Student: The target is a putative isochorismatase from Vibrio, with this sequence: MNNTALVLIDIQNDYFEGGALTLQGPVQAAENAKKLLDAFRDAKRPVIHIQHAAASQDLGFMIPGTRGQEIYAGVAPHSDELVLTKHYPNSFWETALENTLRELEVEHVVIAGMMTHMCVSTTTRGAMERGFQATVIQDACATKDLELGEKTITADVVHETALAELTMLADIKPLEDFLAEM

The starting minibinder is: NELEERLEDLFRYLRRLEKEGQEEQWKRLRALKKAGLSEEERAEARAPFDAELAAVKSAIIETQEAIAEARQ

Backbone model:
């Protein structure tokens, strides 16, 4: 555990009830992310919060200044925990994430958050490309139905497919298994 | 138009503040915690940065509202 950091991705109000882009099961995923957060805080290991912000008004959600862009209260950062704002799915792109992880001598990132198929997937791949080991906590991630033409791909299929794609790059495990190994 | 240009400038400025400031403030607060400062003292030290971010975000919302009103 000494070279491990928790990276929480985009657990923000627009993904929850009343938000601009409500996901499937966001509350349960966030509750599981909170258990990770508590475990890392108790172990005094680094925690980094990633917060998405629309790069322009055209995105339609996570607009800076709105409640929707704020981090969900259930995983609220402590004042001395790093929060990095990103504008693209890859949490490393144009952020201090890599530099911060290197400075903290992190070799292994534990990833949870939203959306499983987009920012979680892209960030996991970005971590591997930069030489970090990665673990994704599957039941602390959430996503939504996707549309391709007239076809609807359900959130469960989107979620499982995105995680299956990552198995060649990272460890994928449920929260309970990860916590038993800490 | 001028409102849309101002909105684009505000987004650009916010991105610069975030890119240049978030890590710097985090490093500073870590150092203050190591030096024994309380949570309240560390929050106060961060307050100027937080206030600047909040002001830019407020300006973005106000400019978006002005654009929406002008289009009605």
């Amino acid at each position: 555990m000494n070279n491990t950091a928790l990276v929480l991705i985009d657990i923000q109000n627009d993904y929850f009830e009343g938000g601009a882009l409500t996901l499937q099961g966001p509350v349960q995923a966030a509750e599981n992310a909170k258990k990770l957060l508590d475990a890392f805080r108790d172990a005094k290991r680094p925690v980094i919060h990633i917060q998405h912000a629309a790069a322009s008004q055209d995105l339609g959600f996570m607009i800076p200044g709105t409640r929707g862009q704020e981090i969900y209260a259930g995983v609220a950062p402590h004042s001395d925990e790093l929060v990095l704002t990103k504008h693209y799915p890859n949490s490393f792109w144009e952020t201090a994430l890599e530099n911060t992880l290197r400075e903290l001598e992190v070799e292994h990132v534990v990833i949870a958050g939203m959306m499983t198929h987009m920012c979680v997937s892209t960030t996991t791949r970005g971590a591997m490309e930069r030489g970090f080991q990665a673990t994704v906590i599957q039941d602390a991630c959430a996503t939504k139905d996707l549309e391709l033409g007239e076809k609807t791909i359900t959130a469960d299929v989107v979620h499982e497919t995105a995680l299956a794609e990552l198995t060649m790059l990272a460890d994928i495990k449920p929260l309970e298994d990860f916590l038993a190994e800490m | 138009n001028e409102l849309e240009e101002r909105l684009e400038d505000l987004f650009r400025y916010l991105r610069r503040l975030e890119k240049e400031g978030q890590e710097e403030q985090w490093k500073r607060l870590r150092a203050l915690k190591k030096a024994g400062l309380s949570e309240e003292e560390r929050a106060e030290a961060r307050a100027p940065f937080d206030a600047e971010l909040a002001a830019v975000k407020s300006a973005i919302i106000e400019t978006q509202e002005a654009i929406a009103e002008a289009r009605q």

Tutor: All the structures and binding effects here are predicted from modelled interfaces, not measured.

Student: The first mutant pairs F11T with I60L. Binder F11 rests against target A55, S56 and P64, while I60 only grazes P64. How does it fare?

Tutor: It comes out about level with the start in the prediction, so neither swap is kept. T11 finds no lasting contact, L60 still grazes P64, and binder L7, E18 and Q22 lose contacts too. The contacts don't explain why this costs so little.

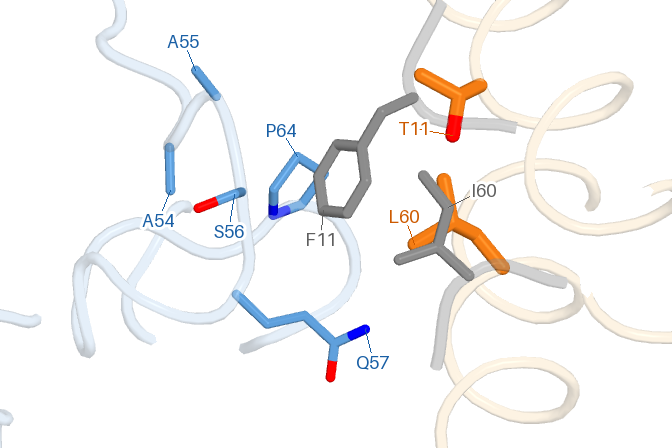
F11T and I60L near target A55, S56 and P64, with old side chains gray, new ones orange and target residues blue. Only one of the repeated predictions is pictured each time, with dashes for its possible hydrogen bonds; the description keeps to bonds found in a majority of the models.

Student: What about L14F? That leucine, in the binder's first helix, touches target P64.

Tutor: The prediction puts it behind. F14 reaches target A53 and H87 as well as P64, but the hydrogen bonds from binder E18 to H87 and Q22 to T85 disappear, although E18 gains one to T85. The ring may be bulky enough to disturb its polar neighbors.

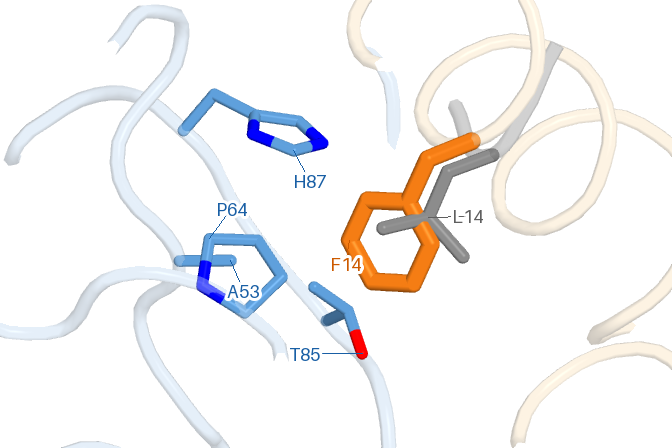
L14F with target A53, P64, T85 and H87.

Student: In the second helix, R42 forms a salt bridge with target D80, and K57 lies against target P64 and G65. What do R42A and K57R do?

Tutor: Together they come out behind in the prediction. A42 merely brushes target S79, while R57 keeps the lysine's contacts. Losing the salt bridge could be the cost, but the swaps aren't separated.

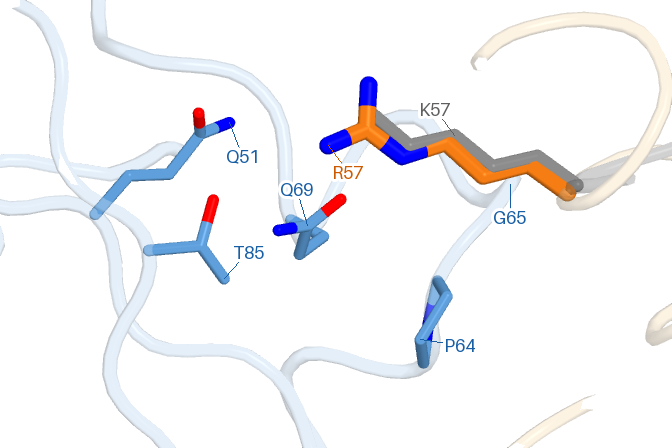
K57R with target P64, G65 and Q69.

Student: And E23H? Binder E23 touches target A96 and sits close to E103.

Tutor: This mutant comes out ahead in the prediction and becomes the running best. H23 keeps the A96 contact and hydrogen-bonds to E103. The likely benefit is that repulsion between neighboring negative charges gives way to a favorable polar interaction.

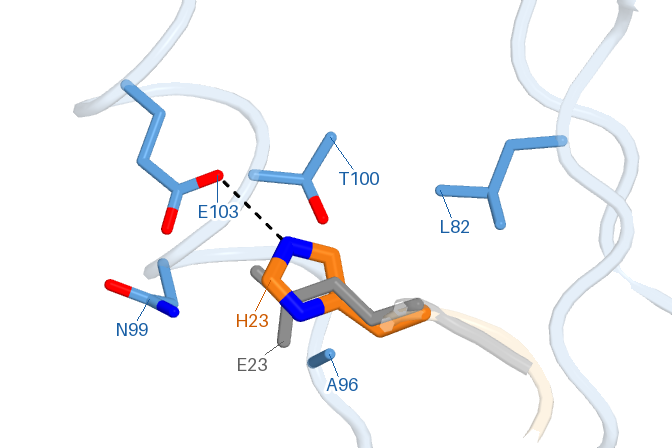
E23H with target A96, T100 and E103.

Student: Next are K19L and Q64I. Binder K19 hardly reaches target E94, and binder Q64 leans on target Q57.

Tutor: The pair comes out ahead of the running best in the prediction, and both swaps carry forward. L19 settles against target T95, and I64 stays on Q57. Nonpolar side chains may suit the carbon-rich parts of those residues, though neither swap can take the credit alone. Binder R42 loses its bridge to D80 here, so that bridge seems dispensable.

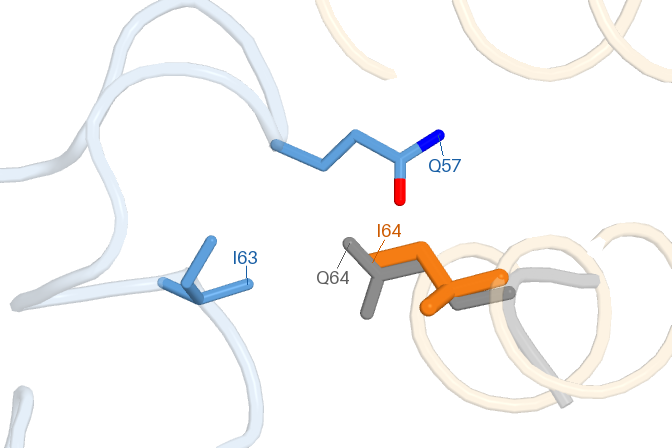
Q64I with target Q57 and I63.

Student: Binder W26 lies against target L82, T100 and L104, and R30 skims L104. What happens with W26Q and R30L?

Tutor: That mutant falls far behind in the prediction. Q26 holds only L82, L30 makes no consistent contact, and binder L19 slips off T95. Glutamine probably can't cover this largely hydrophobic patch as tryptophan's broad ring does, though R30L may contribute.

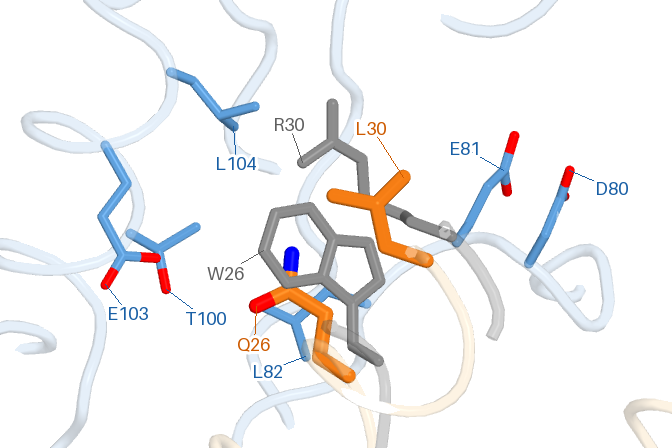
W26Q and R30L with target L82, T100, E103 and L104.

Student: How about H23M? The histidine now touches target A96 and T100 and hydrogen-bonds to E103.

Tutor: Methionine comes out behind in the prediction. It keeps the A96 and T100 contacts but can't donate a hydrogen bond to E103, and a new bond from binder E39 to target S79 doesn't compensate. This suggests histidine offers more than the removal of a negative charge.

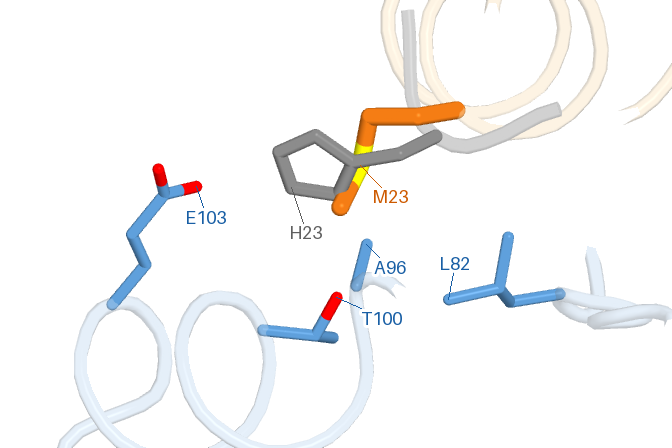
H23M with target A96, T100 and E103.

Student: Suppose W26T alone replaces the tryptophan lying on target L82, T100 and L104?

Tutor: In the prediction, it lands far behind. T26 touches target N99 and E103 and hydrogen-bonds to T100, leaving both leucines. Binder E39 bonds to S79 but also sits near the like-charged D80. With no second swap involved, this points to the large hydrophobic ring as an anchor that a small polar group can't replace.

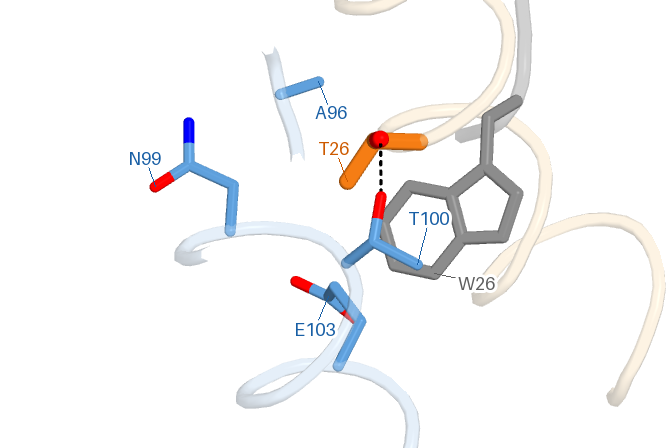
W26T with target N99, T100 and E103, the old binder laid onto the new pose.

Student: What of L7F with F11D? Binder L7 touches target Q57, and F11 covers A55, S56 and P64.

Tutor: They come out far behind in the prediction. Neither new residue keeps a stable hold on the target, and binder Q22 loses its hydrogen bond to T85. Extra bulk at 7 or a charge at 11 could each unsettle the fit against this loop, and this mutant can't distinguish them.

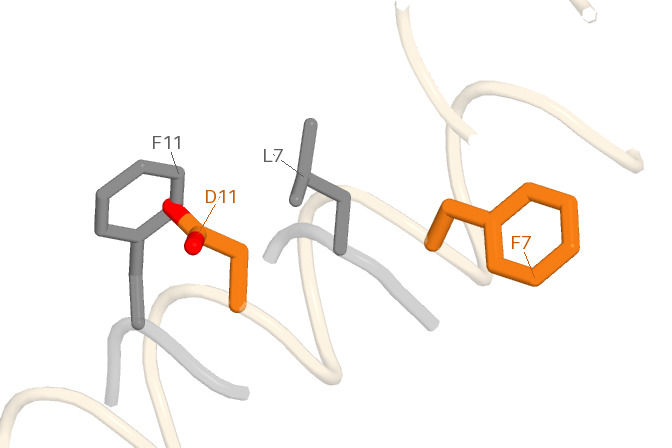
F11D and L7F, the old binder laid onto the new pose, with no target residue close enough to draw.

Student: R15P puts proline in the first helix, where the arginine touches target H87. What follows?

Tutor: It comes out roughly even in the prediction and is set aside. P15 still touches H87, while binder F11 gains target Q57 and I60 gains P64. Proline often strains a helix, but the model tolerates it here, and arginine's charge appears unnecessary.

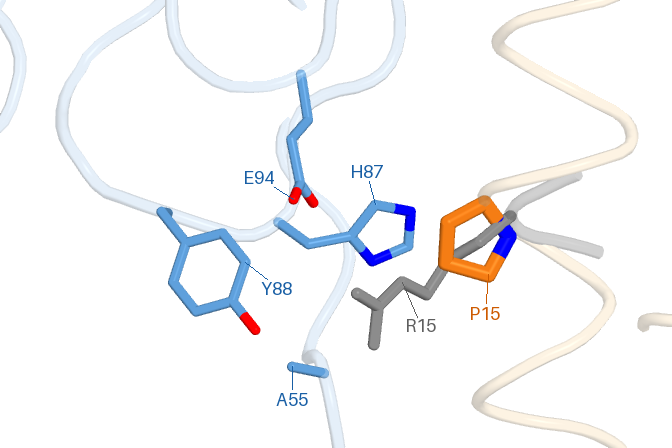
R15P with target A55, H87 and E94.

Student: Then L7Y with K57E? Binder L7 meets target Q57, and binder K57 meets P64 and G65.

Tutor: The prediction leaves this one far behind. Y7 loses Q57 and only brushes A55 and S56, and binder F11 trades S56 for H87. E57 retains the lysine's contacts. An ill-fitting ring at 7 is a plausible cause, but the charge reversal can't be excluded.

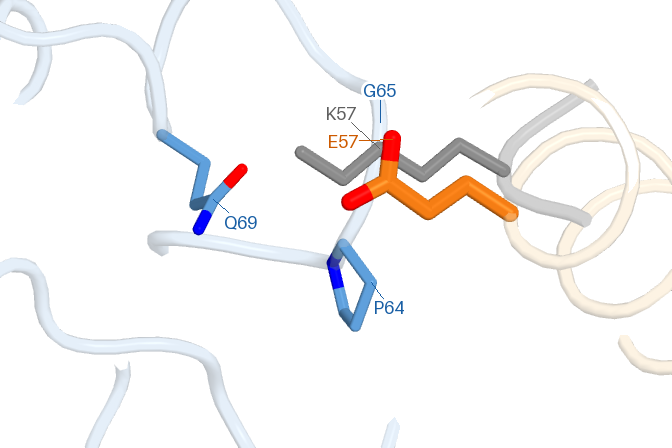
K57E with target P64, G65 and Q69.

Student: And L14Y with K27M? Binder L14 sits on target P64, and K27 forms a salt bridge with E103.

Tutor: These come out behind in the prediction. Y14 spreads across target A53, P64 and T85, while M27 gives up the bridge and scarcely reaches E103. Binder E18 and H23 gain hydrogen bonds to T85 and T100, yet that isn't enough. Crowding at 14 would fit the L14F result, though the lost charge may also matter.

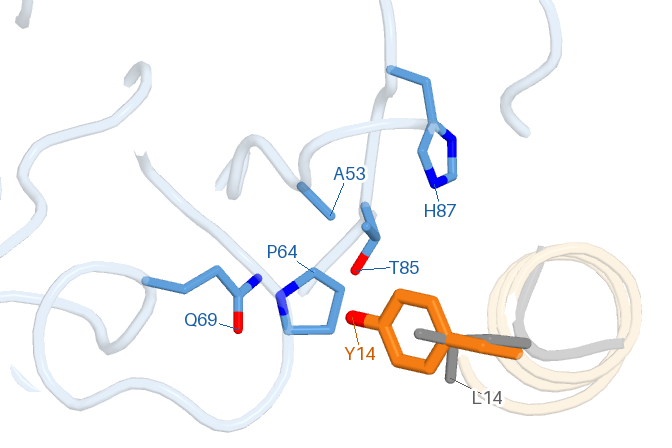
L14Y with target A53, P64, T85 and H87.

Student: What if R15P is combined with L29N? Binder R15 touches target H87, and L29 just grazes S79.

Tutor: The combination comes out ahead in the prediction and is the new running best. P15 stays on H87, and N29 hydrogen-bonds to target D80. Binder F11 adds Q57, K27 fits closer against E103, and E39 bonds to S79. Since R15P alone was level, L29N probably helps, perhaps because a polar group suits this acidic loop, but it may need the proline alongside.

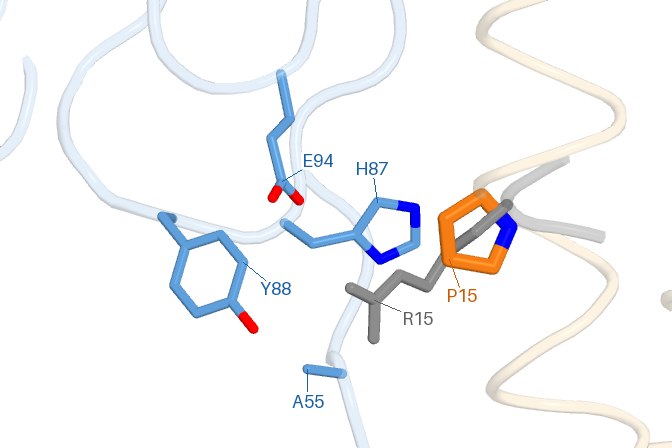
R15P with target A55, H87 and E94.

Student: How does L7F do by itself, replacing the leucine against target Q57?

Tutor: It drops far behind in the prediction, and the model can't place the binder with any confidence. There are no reliable contacts to interpret, but every mutant with a ring at 7 has fared badly, which suggests the position needs something more compact.

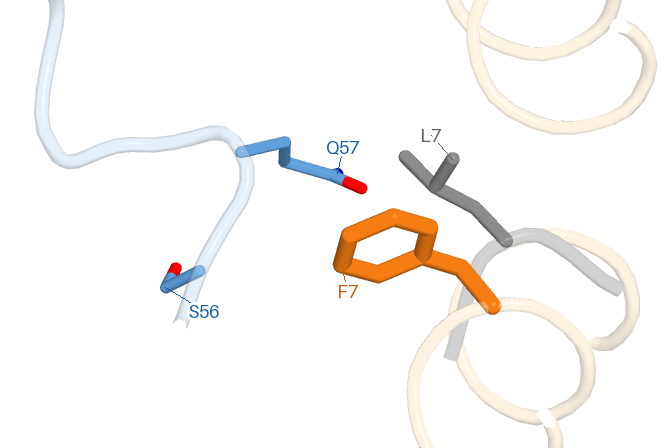
L7F with target S56 and Q57.

Student: And N29S, where the asparagine hydrogen-bonds to target D80?

Tutor: The two finish about level in the prediction, so N29 stays. S29 only just reaches D80. The hydrogen bond therefore seems optional, and having a small polar residue instead of leucine may be what counts.

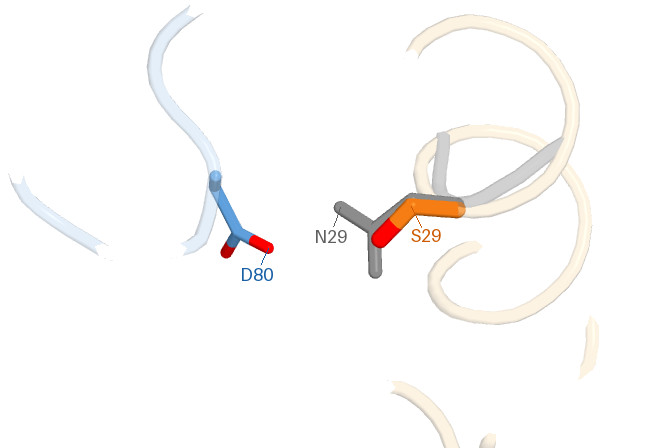
N29S with target D80.

Student: Which design is best overall?

Tutor: The one carrying R15P, K19L, E23H, L29N and Q64I. It comes out far ahead of the start in the prediction, with a confidently modelled interface. Its sequence is: NELEERLEDLFRYLPRLELEGQHEQWKRNRALKKAGLSEEERAEARAPFDAELAAVKSAIIETIEAIAEARQ

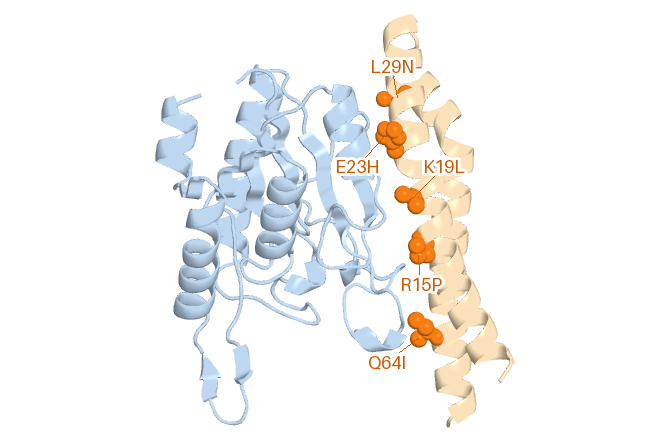
The final complex, with the target pale blue, the binder pale orange and side chains that differ from the start as orange spheres.

Student: So what does this target want from a binder?

Tutor: The predictions most clearly favor a large hydrophobic ring at binder 26, covering target L82, T100 and L104, and a compact leucine at 7, against target Q57. They also favor a hydrogen-bond donor at 23 facing E103, where histidine beats both glutamate and methionine. Nearby K27 supplies a complementary charge, though it was never changed alone.

Leucine is preferred to a ring at 14, beside target P64. Nonpolar residues at 19 and 64 are favored as a pair, and a small polar residue at 29 suits the D80 loop, at least alongside P15. Binder E18 and Q22 hydrogen-bond to target H87 and T85, and K33 bridges to D80, but none was swapped. F11 covers much of the target's loop, yet may be replaceable.

The predictions argue against aromatic rings at 7 or 14, a smaller polar residue at 26, and a negative charge facing E103. Extra contacts don't necessarily improve predicted binding when a side chain crowds its neighbors.